# Reading a nanobody's interface with a BRCT domain, mutation by mutation

The starting design is a 124-residue nanobody (VHH), modelled against a BRCT domain-containing protein from Coprobacillaceae.

Target sequence: MNIYPFAFDEIFDIDLTGKFVVTGLFTSMRRSDVVHYIYSHGGTVLSAPTRATDYLIVGGEKSKTWKYGQYGTKIRKGLDLREKDEKILIISEEDFMRCIGG

Starting design: QVKLEESGGGSVQTGGSLRLTCAASGRTSSIHIMGWFRQAPGKEREFVSGINMRRGRTGYADSVKGRFTISRDNAKNTVDLQMNSLKPEDTAIYYCAASLSKKGQTPASGYDYWGQGTQVTVSS

Structure prediction before any mutation:
């Protein structure tokens, strides 16, 4: 299931009132629809990961640039924060969809 | 401070059932997530099941889906794990865990309080 060059954090539930960053190419929802859903449920969407970020949602479609070691800046920042033991959880689009759909 | 106490462990034959109960006491209003982990000899502690104490959302490890059911009783601050169709592979020490985080994580590092564990043994 997880074929990304980094590991996602595993979750069974999500706090939609938290602070989110959304990035990558999506297969199930448009990125803009994810942003709208989060705001409508009391959450906040940030432009880039910070120490205040609760979740980074990564779209499920593979990016051709990943084979060249080129993540987007949001993914690289999220990975750096996680390596420093910050609270951010890096989650897949699939896990996000499962948590909000039931 | 939160204290967790497990009960209900024991021995059964393959195909049998057991029900574990975890009772939380102390400052229980700060607990958002409760769950069950297990550890077999020579293995790392692994997630079994979790529940959001306020919303009721549940999660299960793939190895137990369809056989185990987690439930809560907020009046008693308890969480039960009903374990059906038990297999020898389910033999382990089962630990109750609680988290102050709302994030519903499955890794053990996401849990702040732990019980002392209860043995479950499933014979062939």
């Amino acid at each position: 299931m997880n074929i990304y060059p980094f590991a996602f954090d595993e979750i069974f539930d999500i706090d939609l009132t938290g602070k989110f960053v959304v990035t990558g190419l999506f297969t199930s929802m448009r990125r803009s629809d994810v942003v709208h859903y989060i705001y409508s449920h009391g959450g906040t969407v940030l432009s880039a990961p910070t120490r205040a970020t609760d979740y980074l949602i990564v779209g499920g479609e593979k990016s051709k640039t990943w084979k060249y070691g080129q993540y987007g800046t949001k993914i690289r920042k999220g990975l750096d924060l996680r390596e420093k033991d910050e609270k951010i959880l890096i989650i897949s689009e699939e896990d996000f969809m499962r948590c909000i759909g039931g | 401070q939160v204290k967790l106490e497990e009960s209900g462990g024991g021995s059964v034959q393959t195909g049998g059932s057991l029900r574990l109960t975890c009772a939380a006491s102390g400052r229980t209003s700060s607990i958002h997530i409760m769950g069950w982990f297990r550890q077999a000899p020579g293995k790392e502690r692994e997630f079994v099941s979790g529940i959001n104490m306020r919303r009721g959302r549940t999660g299960y490890a793939d190895s137990v889906k369809g056989r185990f059911t987690i439930s809560r009783d907020n009046a008693k601050n308890t969480v039960d794990l009903q374990m059906n169709s038990l297999k020898p592979e389910d033999t382990a020490i089962y630990y109750c865990a609680a988290s102050l985080s709302k994030k519903g994580q499955t890794p053990a590092s996401g849990y702040d309080y732990w019980g002392q564990g209860t043995q479950v043994t499933v014979s062939s």

Numbering runs sequentially along each chain, without an antibody scheme. Every structure and every effect on binding here comes from a computer model, not from measurement.

The binder gathers around the target's Glu10 to Asp15 stretch. Its Ile33 (CDR1) and Phe47 (framework) rest against target Phe12. In CDR2, Asn52 hydrogen-bonds to target Asp13, Arg55 forms a salt bridge with it, and Arg57 reaches across it toward target Arg98, Cys99 and Gly102.

In CDR3, Lys102 lies against target Asp15, Lys103 pairs with target Asp54, and Gln105 leans on target Leu89. Gly104 and Thr106 make backbone hydrogen bonds with target Phe12 and Glu10, respectively.

Each mutant is built from, and compared with, the best design so far, called the reference. All mutations are in the binder.

## Gly59→Pro, Gly104→Phe and Tyr111→Glu

Q: How does this mutant bind compared with the reference?

A: It is predicted to bind far more weakly. In the reference, Gly59 (CDR2) and Tyr111 (CDR3) only graze target Phe12, while Gly104 bonds to its backbone. The mutant cannot be placed reliably, and any of the three changes could be responsible.

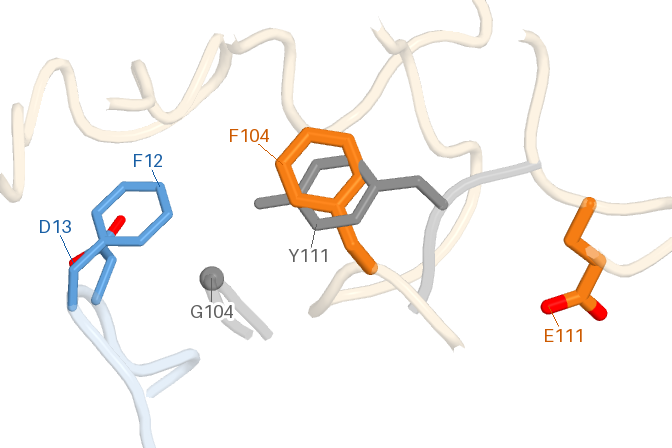
Gly104→Phe and Tyr111→Glu overlaid on the reference pose near target Phe12 and Asp13, with old side chains gray, new ones orange and target residues blue. Only one of the repeated predictions is pictured each time, with dashes for its possible hydrogen bonds; the discussion ignores those that don't recur across predictions.

## Gly50→Arg, Gly104→Val and Gln105→Tyr

Q: Can I order this mutant without worrying about losing binding?

A: No, predicted binding drops sharply, and no dependable pose emerges. Gly50 in CDR2 sits at the edge of target Phe12, and Gly104 and Gln105 meet target Phe12 and Leu89. All three replacements add bulk, so crowding is plausible.

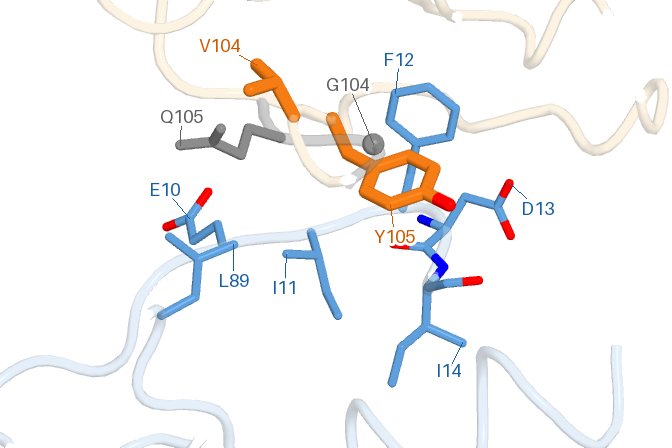
Gln105→Tyr and Gly104→Val overlaid on the reference pose near target Phe12 and Leu89.

## Gly50→Arg

Q: Suppose only Gly50→Arg is introduced. What happens to binding?

A: It is expected to weaken greatly, and the model again finds no convincing pose. Glycine hardly touches target Phe12, but its lack of a side chain may leave room for that ring. A long, charged arginine would fill the space.

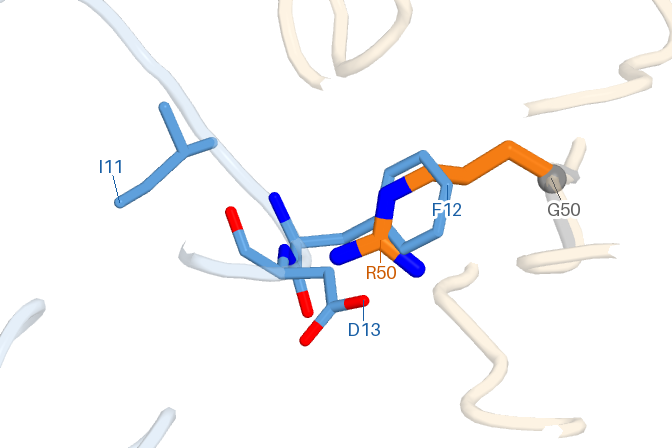
Gly50→Arg overlaid on the reference pose near target Ile11, Phe12 and Asp13.

## Pro107→Ile

Q: How does the Pro107→Ile mutant compare with the reference?

A: It is predicted to bind more tightly and becomes the reference. Proline at this CDR3 position brushes target Glu10, whereas isoleucine makes no lasting contact. Next door, the binder's Thr106 trades its hydrogen bond to the Glu10 side chain for one to that residue's backbone. Removing proline's rigid ring may let the loop settle better.

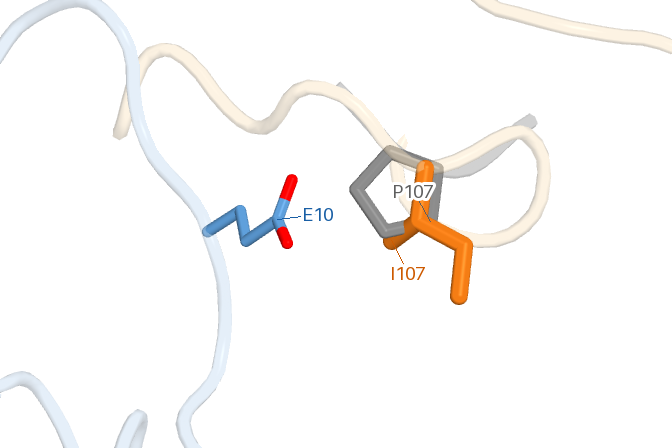
Pro107→Ile beside target Glu10.

## Ile51→Leu, Arg57→Asn and Gly59→Arg

Q: Can I order these CDR2 mutations and expect to keep binding?

A: No, a large loss is predicted. In the reference, Arg57 hydrogen-bonds to the backbone of target Phe12, Arg98 and Cys99, while Ile51 and Gly59 skim Phe12. The mutant has no trustworthy pose, so the effects of shortening position 57 and enlarging position 59 cannot be separated.

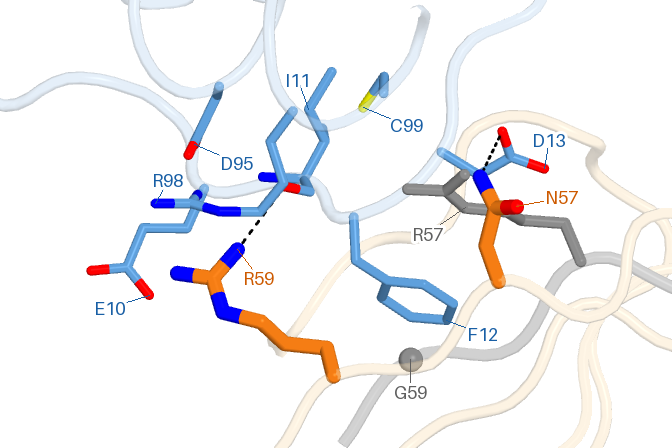
Arg57→Asn and Gly59→Arg near target Phe12, Asp13, Arg98 and Cys99.

## Gly59→Leu, Gln105→Tyr and Thr106→Asp

Q: What happens if these three mutations go in together?

A: Modelled binding weakens greatly, and the placement becomes uncertain. Thr106 normally bonds to target Glu10 and nestles against Ile11 and Phe12. Aspartate would put a negative charge beside that glutamate, though the larger residues at 59, near target Phe12, and 105, on target Leu89, may also interfere.

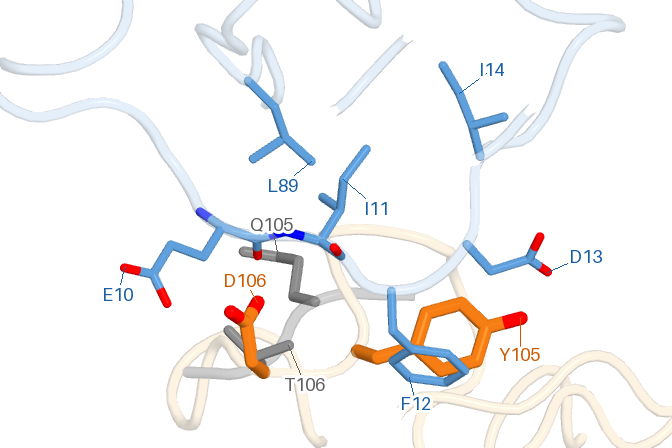
Thr106→Asp and Gln105→Tyr overlaid on the reference pose near target Glu10, Ile11 and Leu89.

## Ile51→Leu, Lys103→His and Tyr111→Phe

Q: How does this mutant's binding compare with that of the reference?

A: It is predicted to be far weaker. His103 still lies against target Asp54, Tyr55 and Leu89 and gains a hydrogen bond to Tyr55. However, lysine's salt bridge to Asp54 and its bond to the backbone of target Lys87 are gone. Leu51 still grazes target Phe12, while Phe111 loses its slight contact. Replacing a long, positive side chain with a shorter, mostly neutral one is the likeliest cause, although that change is not isolated.

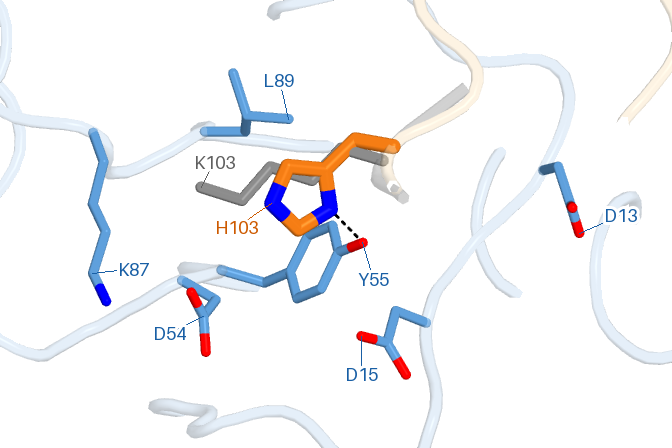
Lys103→His among target Asp54, Tyr55, Lys87 and Leu89.

## Ile51→Met, Arg57→Gln and Gly104→Lys

Q: Can I order this combination without risking binding?

A: No, computed binding falls steeply, with no reliable pose. The mutations alter Ile51 near target Phe12, remove the arginine that reaches target Arg98 and Cys99, and add a long side chain where Gly104 meets the target's backbone. Their separate costs are unknown.

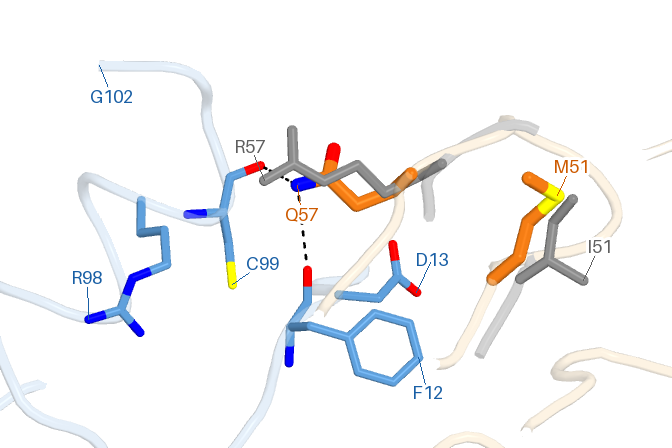
Arg57→Gln and Ile51→Met near target Phe12, Asp13, Arg98 and Cys99.

## Gly104→Glu

Q: Suppose Gly104→Glu is introduced alone. What happens to binding?

A: It is expected to weaken greatly, and the binder has no well-defined pose. Gly104 pairs with target Phe12 backbone to backbone, a close approach that may leave no room for a side chain. Repulsion from target Asp13 could add to the cost, but sterics or glycine's flexibility better fits the losses in mutants carrying Phe, Val or Lys here.

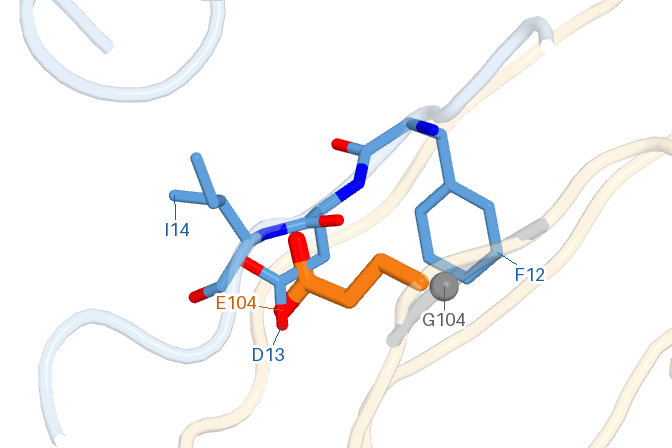
Gly104→Glu overlaid on the reference pose near target Phe12, Asp13 and Ile14.

## Met34→Ala, Arg57→Val and Thr106→Val

Q: How does this mutant bind relative to the reference?

A: It is predicted to bind more tightly, and all three mutations carry forward. Val57 keeps contact with target Asp13 but gives up arginine's backbone hydrogen bonds. Val106 rests on target Glu10 and Ile11, without threonine's hydrogen bonds or its contact with Phe12. Position 34 in CDR1 has no stable target contact before or after. The contacts do not explain the gain, but they show that Arg57's long reach is dispensable.

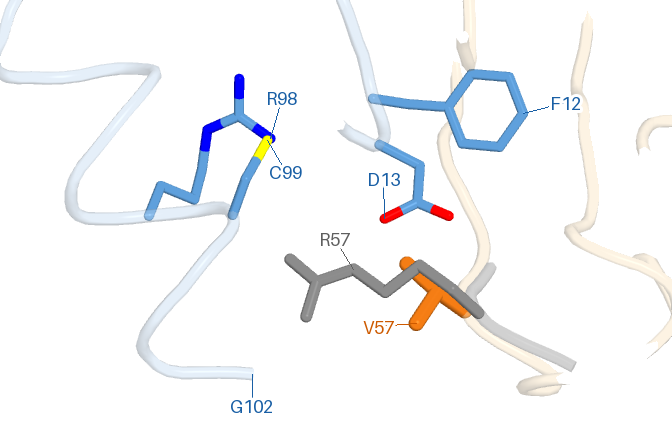
Arg57→Val near target Phe12, Asp13, Arg98 and Cys99.

## Arg55→Thr, Gln105→Arg and Ile107→Ala

Q: Can I order this mutant without fear of losing binding?

A: Yes, on the prediction: binding should improve, and this becomes the reference. Arg105 keeps the contact with target Leu89 and adds a salt bridge to target Asp9. Thr55 gives up the salt bridge to target Asp13 and now just brushes it. Ala107, like isoleucine, makes no steady contact, while the binder's Val106 regains a backbone bond to target Glu10. The new charge pair and backbone bond may outweigh the loss, but no single mutation can be credited.

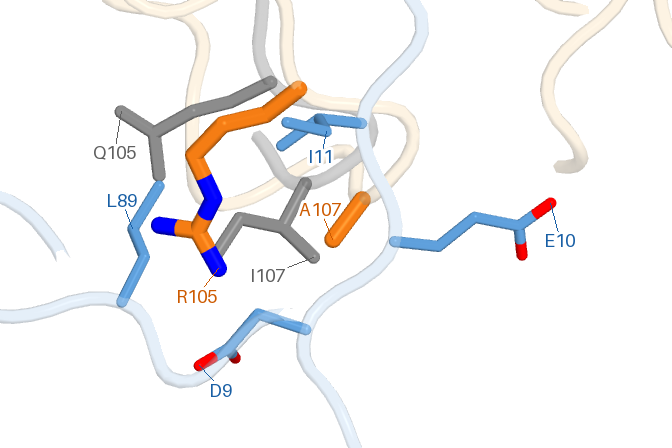
Gln105→Arg and Ile107→Ala near target Asp9, Glu10 and Leu89.

## Ile33→Ser, Gly50→Asp and Gly104→Glu

Q: What happens to binding if these mutations are introduced?

A: It is predicted to weaken greatly, with no credible pose. Ile33 and Gly50 border target Phe12, and polar replacements probably suit that ring poorly. Gly104 now bonds to the backbone of both target Phe12 and Asp13, and its earlier result suggests that glutamate alone could account for the loss.

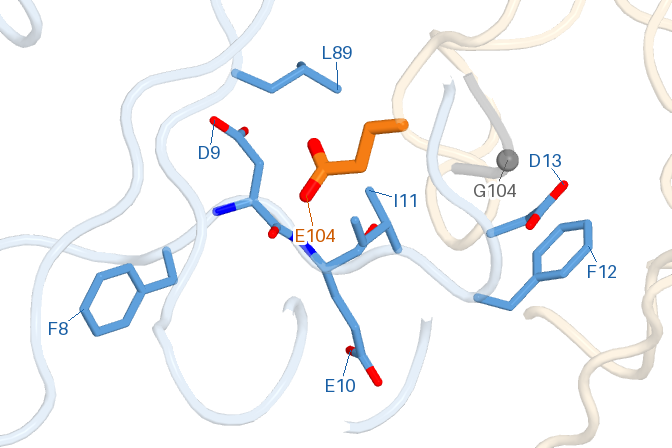
Gly104→Glu overlaid on the reference pose near target Phe12, Asp13 and Leu89.

## Gly50→Ser, Ile51→Val and Gly59→Arg

Q: How does this CDR2 mutant compare with the reference?

A: Its modelled binding is far weaker, and its position on the target is unresolved. All three original residues lightly touch target Phe12. Giving both glycines side chains may crowd the ring, although serine's own effect is untested.

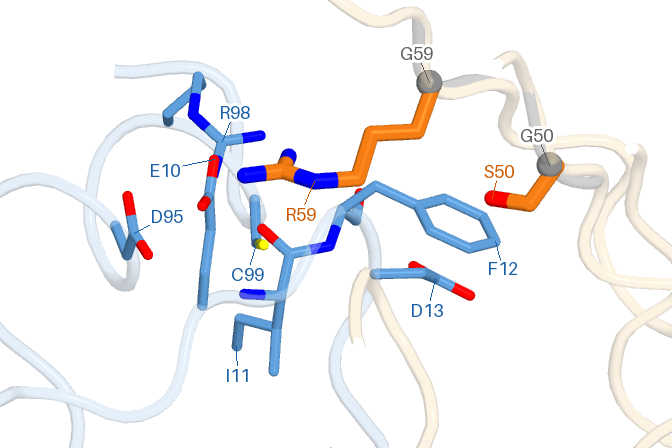
Gly59→Arg and Gly50→Ser overlaid on the reference pose near target Phe12 and Asp13.

## Gly50→His, Val57→Ile and Gly104→Leu

Q: Can I order this set and count on keeping binding?

A: No, a steep drop is predicted, with no dependable pose. Val57→Ile is a modest change beside target Asp13. The likelier causes are histidine and leucine, which replace glycines next to target Phe12 that have each proved sensitive alone.

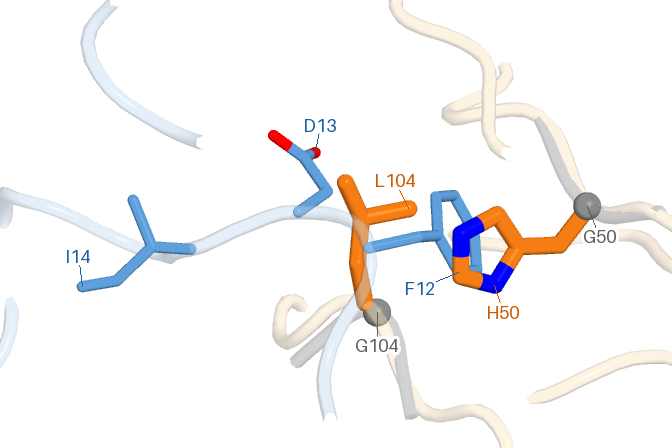
Gly104→Leu and Gly50→His overlaid on the reference pose near target Phe12, Asp13 and Ile14.

## Ala107→Ser

Q: Suppose Ala107→Ser is introduced. What happens to binding?

A: Little change is predicted, so the reference keeps alanine. Serine adds only a glancing contact with target Glu10, where alanine has no steady one. This position appears to sit at the margin of the interface.

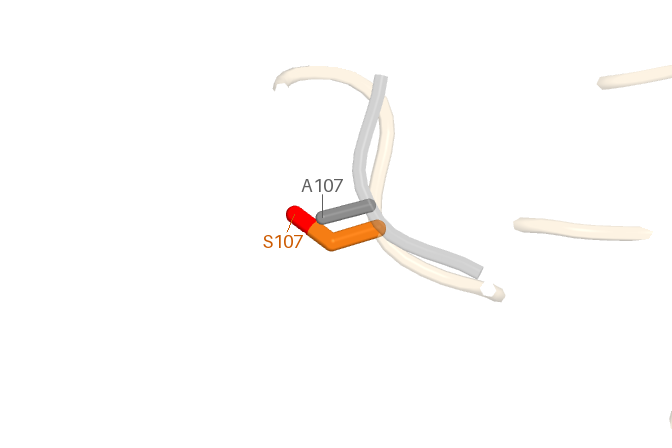
Ala107→Ser, with no target residue close enough to be drawn.

## Ile33→Val

Q: How does the Ile33→Val mutant compare with the reference?

A: It is expected to bind about as well, and the reference stays. Valine is a carbon shorter but still rests on target Phe12, so either branched, nonpolar side chain seems adequate.

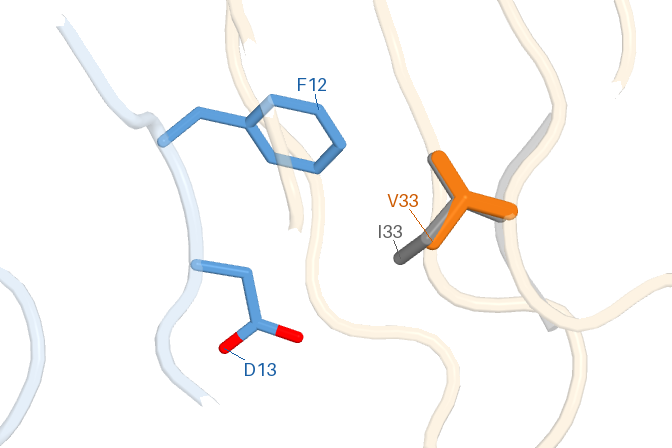
Ile33→Val beside target Phe12 and Asp13.

## Val57→Thr

Q: Can I order Val57→Thr without worrying about binding?

A: Yes, predicted binding holds steady, though the reference keeps valine. Threonine has nearly the same shape and lies against target Asp13 in the same way. Its hydroxyl brings no evident benefit.

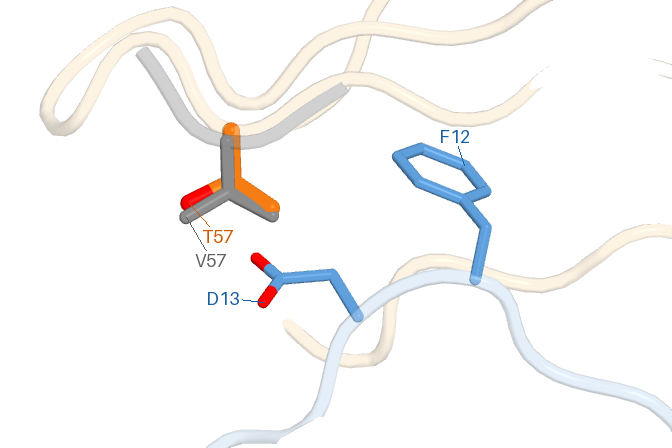
Val57→Thr beside target Phe12 and Asp13.

## Val57→Thr, Gly104→Leu and Arg105→Val

Q: What happens to binding when these three are combined?

A: It is predicted to weaken greatly, leaving no reliable pose. Thr57 is tolerated alone, which points to the CDR3 changes. Leu104 may obstruct the backbone pairing with target Phe12 and Asp13, and Val105 cannot form arginine's salt bridge to target Asp9.

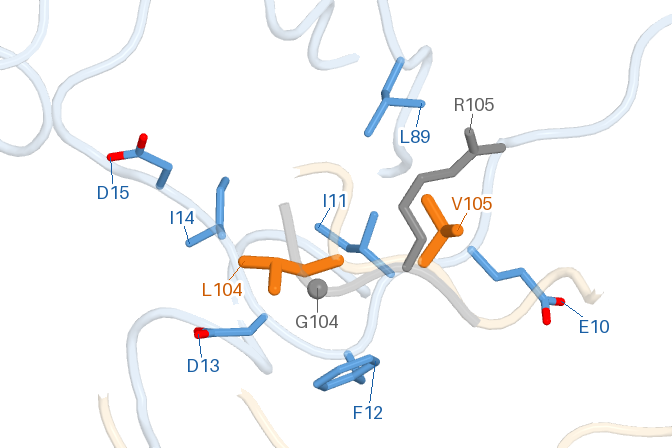
Gly104→Leu and Arg105→Val overlaid on the reference pose near target Phe12, Asp13 and Leu89.

## What this target wants from a binder

The best design carries Met34→Ala, Arg55→Thr, Arg57→Val, Gln105→Arg, Thr106→Val and Pro107→Ala. It is predicted to bind far better than the start, with a confidently modelled interface.

Final design: QVKLEESGGGSVQTGGSLRLTCAASGRTSSIHIAGWFRQAPGKEREFVSGINMRTGVTGYADSVKGRFTISRDNAKNTVDLQMNSLKPEDTAIYYCAASLSKKGRVAASGYDYWGQGTQVTVSS

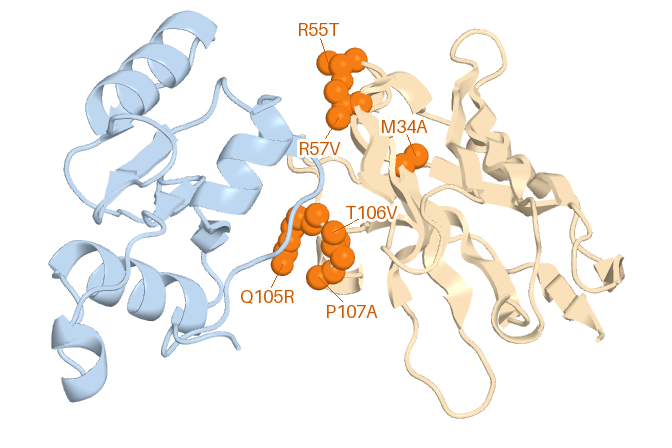
The final complex, with the target pale blue, the binder pale orange and side chains that differ from the start as orange spheres.

The predictions favor a CDR3 that runs closely along the target's backbone, with Gly104 bonding to target Phe12 and Asp13, and Val106 bonding to target Glu10 while resting on Ile11. Long, positive side chains suit the surrounding acidic residues: the binder's Lys102 lies against Asp15, Lys103 pairs with Asp54, and Arg105 pairs with Asp9. The last two also lean on target Leu89.

Around target Phe12, the predictions favor nonpolar contact from the binder's Phe47 and an Ile or Val at 33, with glycines left at 50 and 59. Target Asp13 is served by a hydrogen bond from the binder's Asn52 and a compact Val or Thr at 57. Position 107 accepts Ala or Ser and appears better off without proline.

The clearest things to avoid are Arg at 50 and Glu at 104, each predicted to be very costly alone. Every other replacement of the glycines at 50, 59 and 104 also comes with a large predicted loss, as do His103 and Asp106, although those are tested only in combination.